Design review of a minibinder against a PD-(D/E)XK nuclease family protein

The binder covered an exposed strand edge and the adjoining, largely hydrophobic sheet face of its target, a PD-(D/E)XK nuclease family protein from Pseudomonadota. The third strand of the 72-residue binder paired with that edge through backbone hydrogen bonds, while its third helix lay across the face. All structures and effects on binding described here were computed, not measured.

Target sequence: MLSMLSNSEPRGLPGTSIYRVERQRAAEGRPLDVIIVQANDSLGESAVLEIQVKRGITFSPGDPVFRKVVYQIAEASPRNDFRTTRYELAIATARTSRKIDGAFQDVLTWARQLGNATTFTARIHRPGSANDDMHMFVETFRTHLHEAGVPNNDEAVWQLQRRLQILVFDVTALGSASEALDKG

Starting binder sequence: DDDLDDVFDNEEEKERFKAILRKFQGKIDIAGFGKKGNNIVFEFKFNENISEEEVREFLRDLIAFFLSILPQ

Modelled complex:
């Protein structure tokens, strides 16, 4: 399905001949291993893809990893460079689930496809439109944004979710985990 | 390269990173490498013959590699 192909395809970077890739190591109290990709087109306009690398994130209301990611998004949202440039956010994870590949991707797809917060919010809340997992994902995101000081409104949720991607990778194909399972 | 010794905790990780670069030999070169505070910065130069799909493949390989070496 299209969601599987797009789940591992980073978006938001123009075609350019020069890329910068930065790997951040944790400072005290900060998430580990953020990858910042900055591309410049031939006219000098910059595009940024900031990738939060989280091996095991569930996106559930009680997930402290997801909470920290949303807090970082909230911190970035008022910055001038975030607001005035092509700035995309990604969460890259080794975890896959039916919720991640379905409901959560669908919310983010709707945020990108629907042209304003009113339409997006109406689609999410229309009876029979979104399932419980989609509702929970949106409301968890909203709750964490509000906890971090972002005004509790539909515009903020839509504007930030439309810039967000979830990228899913099967790292067992890149390591030796299948070898251990075969021996078991 | 001494600079890579500061980035990676062991030779296996370093060689896996180099293997990614070898996969794209002739299309992606390291244009620069350095430290900026707690950040490690790689600059890549993409050859004109590289396709948009190959750039995305490189980024996928790089992200998957960093996921695989996270301490958890």
């Amino acid at each position: 399905m299209l969601s599987m192909l797009s789940n591992s395809e980073p978006r938001g970077l123009p075609g350019t001949s020069i890329y910068r890739v930065e790997r951040q190591r944790a400072a005290e109290g900060r998430p580990l291993d953020v990858i910042i990709v900055q591309a410049n087109d031939s006219l000098g306009e910059s595009a940024v893809l900031e990738i939060q690398v989280k091996r095991g994130i569930t996106f559930s209301p009680g997930d402290p990893v997801f909470r920290k990611v949303v807090y970082q998004i909230a911190e970035a949202s008022p910055r001038n460079d975030f607001r005035t440039t092509r700035y995309e956010l990604a969460i890259a994870t080794a975890r896959t689930s039916r919720k991640i590949d379905g409901a959560f991707q669908d919310v983010l797809t709707w945020a990108r496809q629907l042209g304003n917060a009113t339409t997006f919010t109406a689609r999410i809340h229309r009876p029979g439109s979104a399932n419980d997992d989609m509702h929970m994902f949106v409301e968890t995101f909203r709750t964490h944004l509000h906890e971090a000081g972002v005004p509790n409104n539909d515009e903020a949720v839509w504007q930030l979710q439309r810039r967000l991607q979830i990228l899913v990778f099967d790292v067992t194909a890149l390591g030796s985990a299948s070898e251990a399972l075969d021996k078991g | 390269d001494d600079d890579l010794d500061d980035v990676f905790d062991n030779e296996e990780e370093k060689e896996r990173f180099k293997a990614i670069l070898r996969k794209f030999q002739g299309k992606i070169d390291i244009a620069g490498f350095g430290k900026k505070g707690n950040n490690i910065v790689f600059e890549f130069k993409f050859n004109e013959n590289i396709s948009e799909e190959e750039v995305r493949e490189f980024l996928r390989d790089l992200i998957a590699f960093f996921l695989s070496i996270l301490p958890q």

Each mutant was made from, and compared with, the best design so far, called the reference. The starting binder was the first reference.

1. With aspartate in place of Asn38 and glutamine in place of Leu67, the binder was predicted to bind more weakly. Leu67, on the third helix, had rested against target Val53, Ala92, Thr93, Phe169 and Val171, whereas the binder's loop residue Asn38 only grazed target Arg25. A polar amide may have suited that hydrophobic patch poorly, but the mutant could not be placed reliably. Neither change was kept.

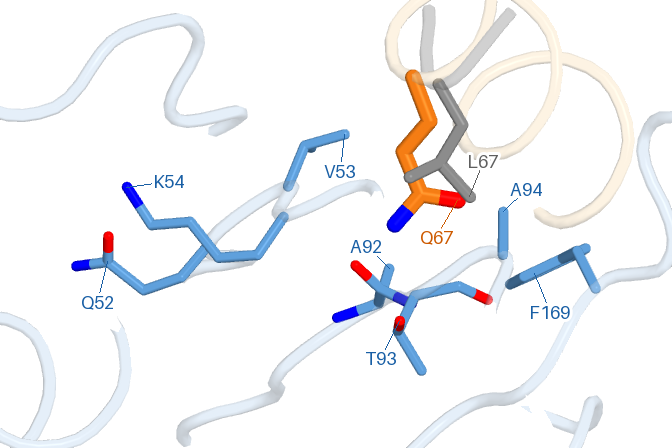
Glutamine (orange) in place of Leu67 (gray), overlaid on the earlier pose, with target residues including Val53, Ala92 and Phe169 in blue. Each close-up shows one of several predicted models, with close polar atoms joined by dashes; the discussion ignores those that don't recur across predictions.

2. Valine in place of Leu67 and asparagine in place of Gln72 were together expected to help, and this mutant became the reference. Valine kept position 67 hydrophobic, although it now touched only target Val53, and the terminal asparagine lay against target Arg55 as glutamine had. Binder Glu53 no longer sat near the like charge of target Glu9, but binder Glu43 lost its salt bridge to target Arg20, so the contacts did not clearly explain the gain.

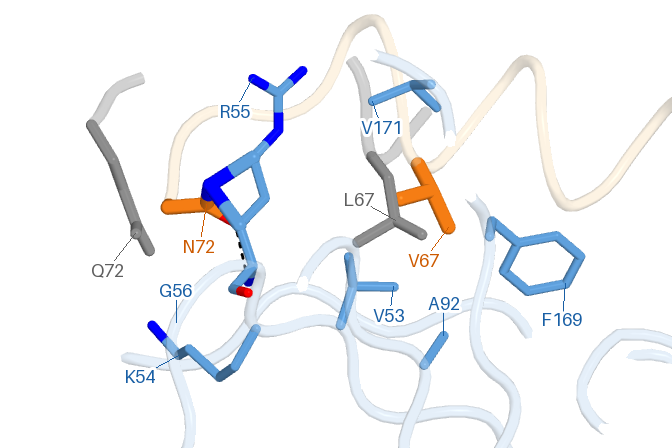
Valine in place of Leu67 and asparagine in place of Gln72, with target Val53, Arg55 and Phe169.

3. The mutant with tyrosine in place of Ile40 and methionine in place of Arg60 was predicted to bind much more weakly and was discarded. On the helix, Arg60 had formed a salt bridge with target Glu9 and leaned on target Ser8 and Phe169; uncharged methionine merely brushed target Leu167 and Val168. On the pairing strand, tyrosine kept the backbone bond to target Arg23 but lost isoleucine's packing there. The binder also shifted, and either loss could have contributed.

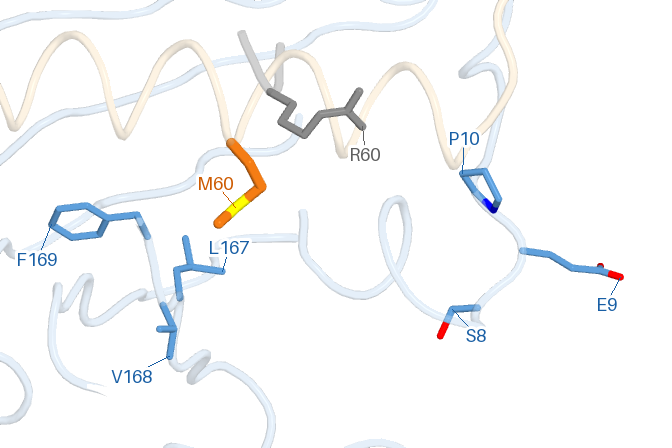
Methionine in place of Arg60, with target Glu9, Leu167, Val168 and Phe169.

4. Leucine in place of Val55, with glutamine in place of Arg60, was expected to hurt badly, so the reference stood. These helix positions had engaged target Tyr19 and Glu9, respectively. Glutamine could not supply arginine's charge, a plausible cause, though the modelled complex was too uncertain to show new contacts.

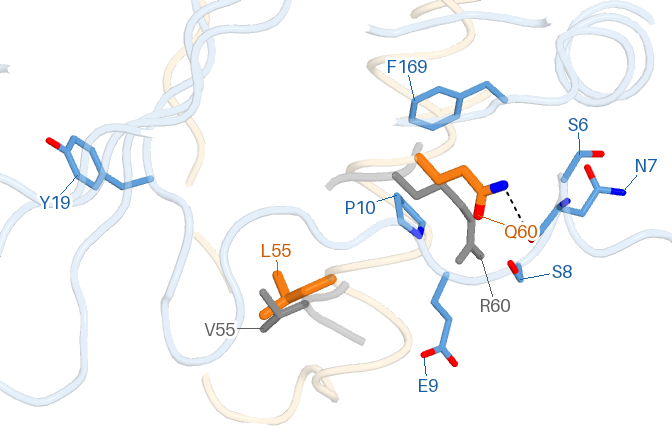
Glutamine in place of Arg60 and leucine in place of Val55, with target Glu9, Tyr19 and Phe169.

5. Leucine in place of Val41 and phenylalanine in place of Leu70 left predicted binding about the same and were not adopted. On the strand, leucine retained contact with target Glu22 but not Arg20. In the loop after the helix, phenylalanine kept target Arg23, Asp33 and Val53 as neighbours, adding Ile35 and a backbone hydrogen bond to Arg55. That site apparently had room for a larger hydrophobic group.

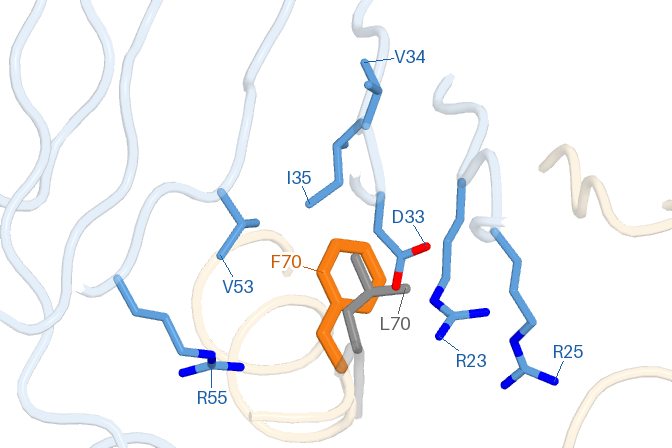
Phenylalanine in place of Leu70, with target Arg23, Asp33, Ile35 and Val53.

6. A binder carrying alanine in place of Asn39 and isoleucine in place of Asn72 was predicted to bind more weakly and was set aside. Strand position 39 still touched target Gln24, and the terminal residue still touched target Arg55. Both changes put nonpolar groups beside polar partners, but the contacts offered no clear cause.

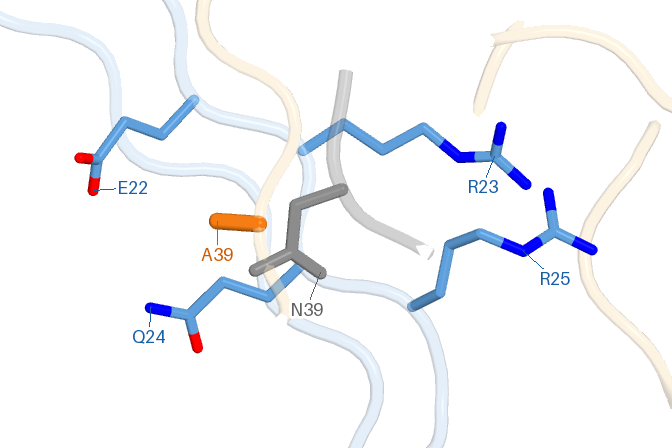
Alanine in place of Asn39, with target Glu22, Gln24 and Arg25.

7. Serine in place of Asn39 and isoleucine in place of Leu70 were expected to make little difference, and the reference stayed. Serine remained against target Gln24 and gained a hydrogen bond to Glu22. Isoleucine traded target Arg23 for Ile35, stayed beside Asp33 and Val53, and made a backbone bond to Arg55. Preserving polarity at one site and hydrophobicity at the other probably explained the tolerance.

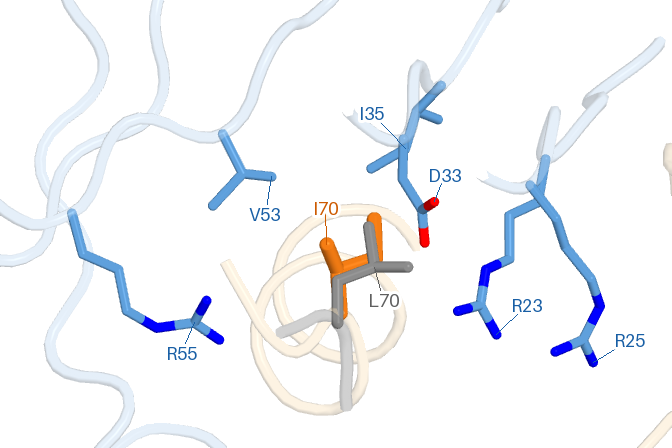
Isoleucine in place of Leu70, with target Asp33, Ile35, Val53 and Arg55.

8. Glutamate in place of Asp9, together with glutamine in place of Lys36, was expected to hurt, and neither was retained. The longer acid reached from a binder loop to form a salt bridge with target Arg25, while glutamine, on the second strand, removed a positive charge near target Arg20. Both looked electrostatically favorable, so the contacts did not account for the result.

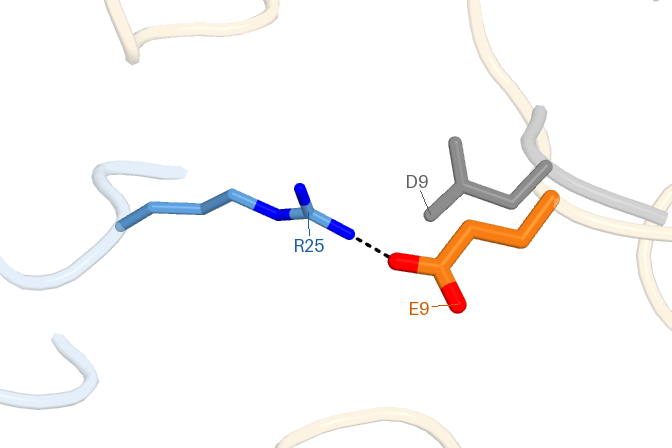
Glutamate in place of Asp9, with target Arg25 and the earlier binder overlaid on the new pose.

9. With phenylalanine in place of Val41 and valine in place of Phe44, the binder was predicted to bind much more tightly and became the reference. Both lay on the pairing strand. Phe41 touched target Glu22 but no longer Arg20, and Val44 kept the backbone bond to target Tyr19 while giving up contact with Val21. Binder Phe42 now met target Val21, binder Leu59 reached target Leu13, and binder Glu43 regained its salt bridge to target Arg20. Redistributing bulk may have let strand and helix settle better, though neither change was tested alone.

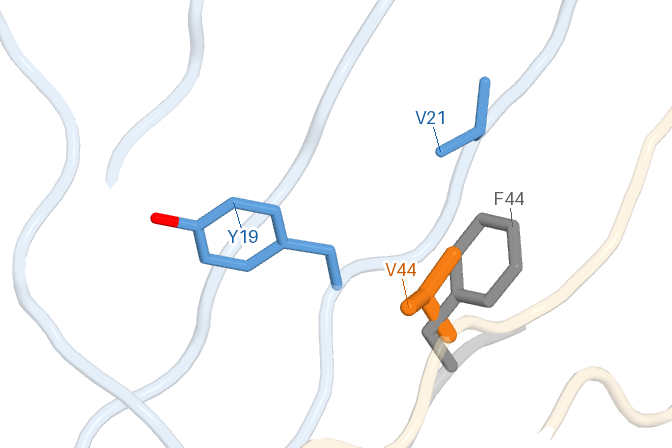
Valine in place of Phe44, with target Tyr19 and Val21.

10. Phenylalanine in place of Asp9 and lysine in place of Ile30 were expected to hurt severely and were dropped. Neither position had a consistent target contact before or after. Yet binder Phe42, Glu43 and Phe46 lost their packing against target Val21, Arg20 and Ser17, respectively. The effect was presumably indirect, perhaps because a charge on the first strand disturbed the binder's fold.

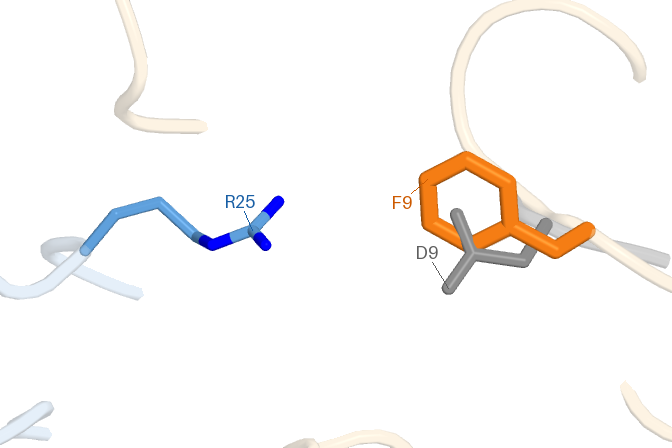
Phenylalanine in place of Asp9, with target Arg25 and the earlier binder overlaid on the new pose.

11. Glycine in place of Val7 and asparagine in place of Ile40 gave a mutant predicted to bind far more weakly, leaving the reference unchanged. Asparagine preserved the backbone pairing with target Arg23 but lost the packing against it. Glycine gained a backbone bond to that same arginine, where valine had made no lasting contact. Lost hydrophobic packing, or glycine loosening the first helix, could have outweighed that bond.

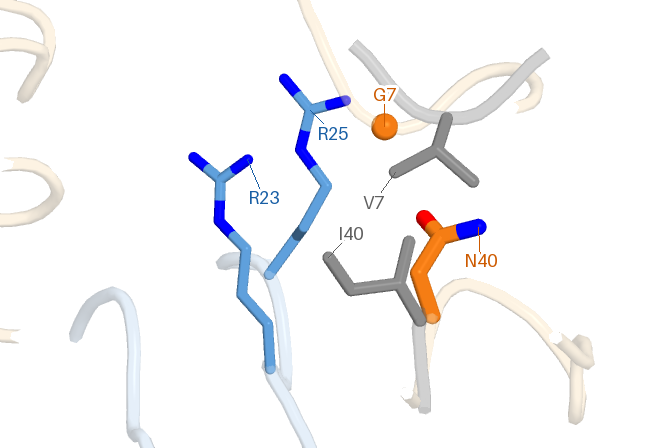
Asparagine in place of Ile40 and glycine in place of Val7, with target Arg23 and Arg25.

12. Putting glycine in place of Asn38 and isoleucine in place of Phe41 was expected to hurt greatly, and neither was kept. Glycine only skimmed target Arg25, where asparagine had rested. Isoleucine touched target Arg20 as well as Glu22, but the contacts that binder Phe42, Glu43 and Leu59 had gained in mutant 9 disappeared. This suggested a supporting role for the ring at 41, although a more flexible loop was also a possible cause.

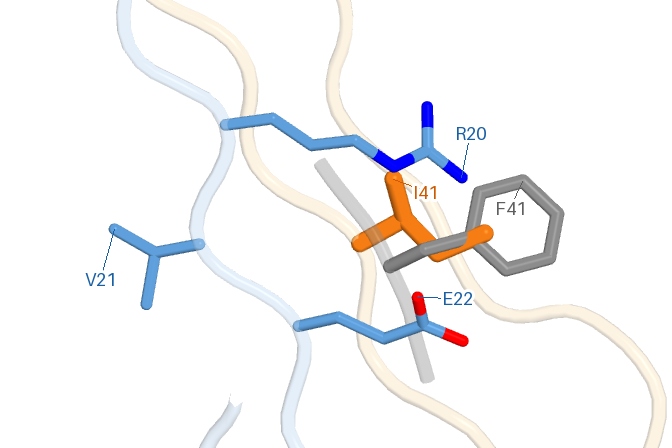
Isoleucine in place of Phe41, with target Arg20, Val21 and Glu22.

13. The mutant with phenylalanine in place of Asp9 and glutamine in place of Val55 was predicted to bind much more weakly and was discarded. Position 9 again had no stable partner. Glutamine lost valine's contact with target Tyr19, and binder Phe46 lost both that tyrosine and its backbone bond to target Ser17. A polar group may have disrupted this hydrophobic cluster, but Phe9, shared with mutant 10, remained suspect too.

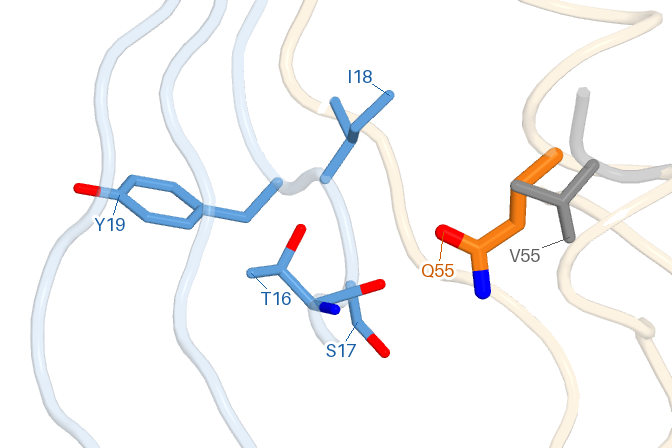
Glutamine in place of Val55, with target Thr16, Ser17, Ile18 and Tyr19.

14. Aspartate in place of Asn39 and glutamine in place of Lys45 were expected to hurt considerably, so the reference held. Aspartate kept the contacts with target Gln24 and Arg25 and added a salt bridge to Arg30. Further along the strand, glutamine lost lysine's packing against target Ile18, and binder Leu59 and Arg60 parted from target Leu13 and Pro10. The new charge pair apparently could not offset those losses.

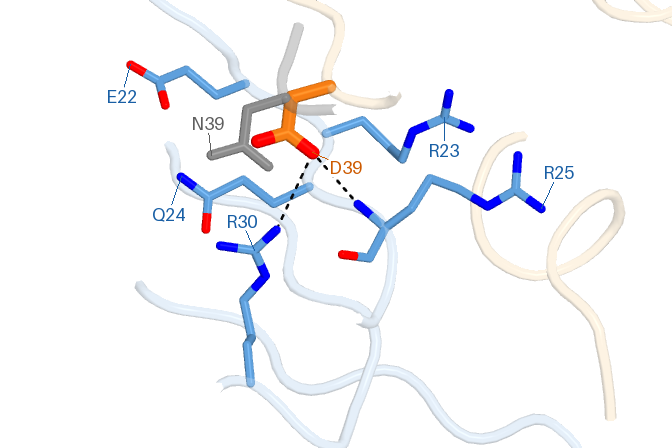
Aspartate in place of Asn39, with target Gln24, Arg25 and Arg30.

15. With phenylalanine in place of Val55 and arginine in place of Ser68, the binder was predicted to bind far more weakly, and both changes were dropped. These helix positions kept their partners, target Tyr19 for the first and Arg55 and Val171 for the second, and arginine added a hydrogen bond to the Val171 backbone. However, binder Leu59 and Arg60 lost packing against target Leu13 and Glu9. The extra bulk may have altered how the helix sat.

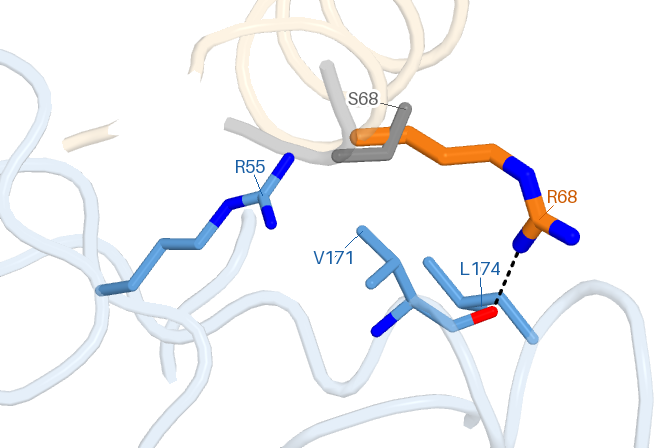
Arginine in place of Ser68, with target Arg55, Val171 and Leu174.

16. Asparagine in place of Arg60, combined with methionine in place of Ser68, was expected to hurt badly and was not carried forward. Arginine had spanned target Ser8, Glu9, Pro10 and Phe169, whereas the short, neutral asparagine reached only Pro10 and lost the salt bridge. Methionine touched target Ala177 instead of Arg55 and Val171. The helix probably lost its hold at both sites.

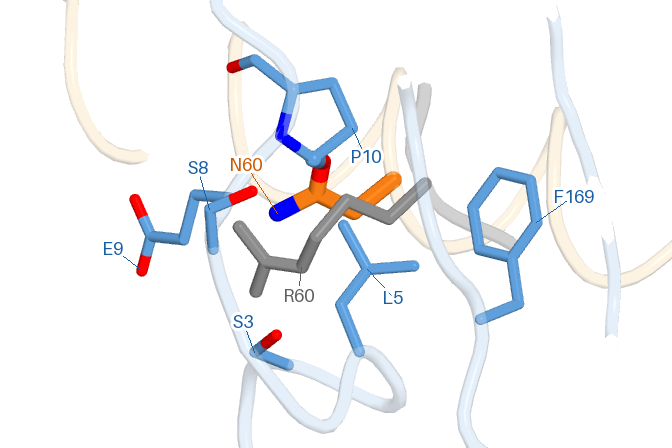
Asparagine in place of Arg60, with target Ser8, Glu9, Pro10 and Phe169.

17. Glutamate in place of both Asp9 and Phe66 left predicted binding essentially unchanged, and the reference was retained. Glu9 of the binder found no lasting partner. On the helix, Glu66 replaced phenylalanine's packing against target Arg23 with a salt bridge, while touching target Leu32 and Ile35. Charge pairing seemed able to stand in for the ring, even though binder Phe46 lost its backbone bond to target Ser17.

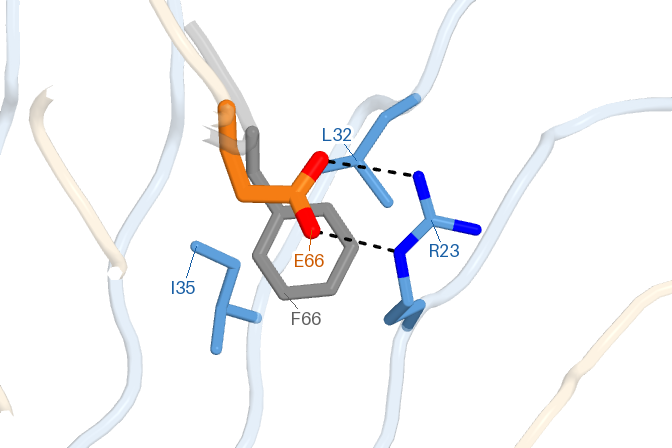
Glutamate in place of Phe66, with target Arg23, Leu32 and Ile35.

18. A binder with glutamate in place of Asn39 and tyrosine in place of Arg60 was predicted to bind much more weakly and was set aside. Asn39 had contacted target Gln24 and Arg25, and Arg60 had paired with target Glu9. No dependable arrangement emerged for the mutant, so tyrosine's lack of charge was only a possible explanation, as was the added acid at 39.

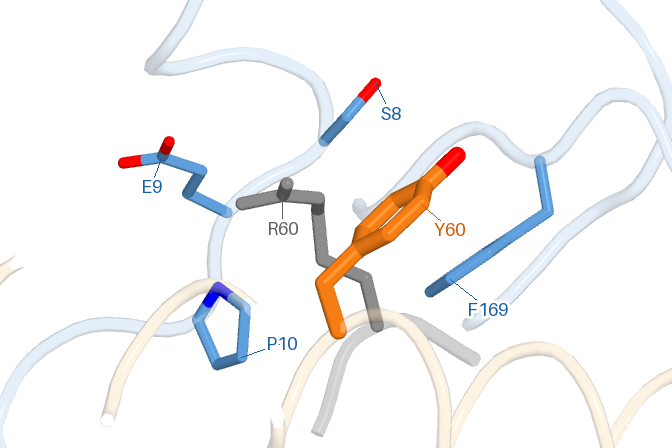
Tyrosine in place of Arg60, with target Ser8, Glu9, Pro10 and Phe169.

The best design overall was mutant 9, which had a confidently modelled interface and was predicted to bind much more tightly than the starting binder. It carried phenylalanine in place of Val41, valine in place of both Phe44 and Leu67, and asparagine in place of Gln72.

Final binder sequence: DDDLDDVFDNEEEKERFKAILRKFQGKIDIAGFGKKGNNIFFEVKFNENISEEEVREFLRDLIAFFVSILPN

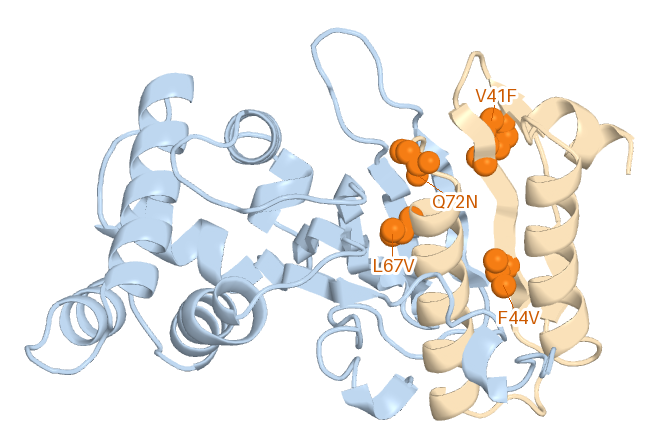
The final complex, with the target in pale blue, the binder in pale orange and side chains differing from the start as orange spheres.

The predictions favored a binder whose strand paired, through positions 40, 42, 44 and 46, with the backbone of target Arg23, Val21, Tyr19 and Ser17. The preferred strand had a neutral polar residue at 39, isoleucine at 40, and an aromatic residue at 41 combined with valine at 44. On the helix, they favored compact hydrophobic side chains at 55 and 67, facing target Tyr19 and Val53, and arginine at 60, reaching target Glu9 and Phe169. Binder Leu59, Leu62, Ile63 and Ala64 supplied further hydrophobic contact but were never varied. Position 70 accepted other large hydrophobic residues, and 66 accepted glutamate beside target Arg23.

Because changes always came in pairs, the warnings for single positions remained inferences. The predictions disfavored mutants that replaced Arg60, enlarged Val55 or Ser68, put an acid at 39 or glutamine at 67, or risked disturbing the binder's fold away from the interface. An added salt bridge was no assurance of tighter predicted binding, and keeping both strand and helix seated appeared to matter more.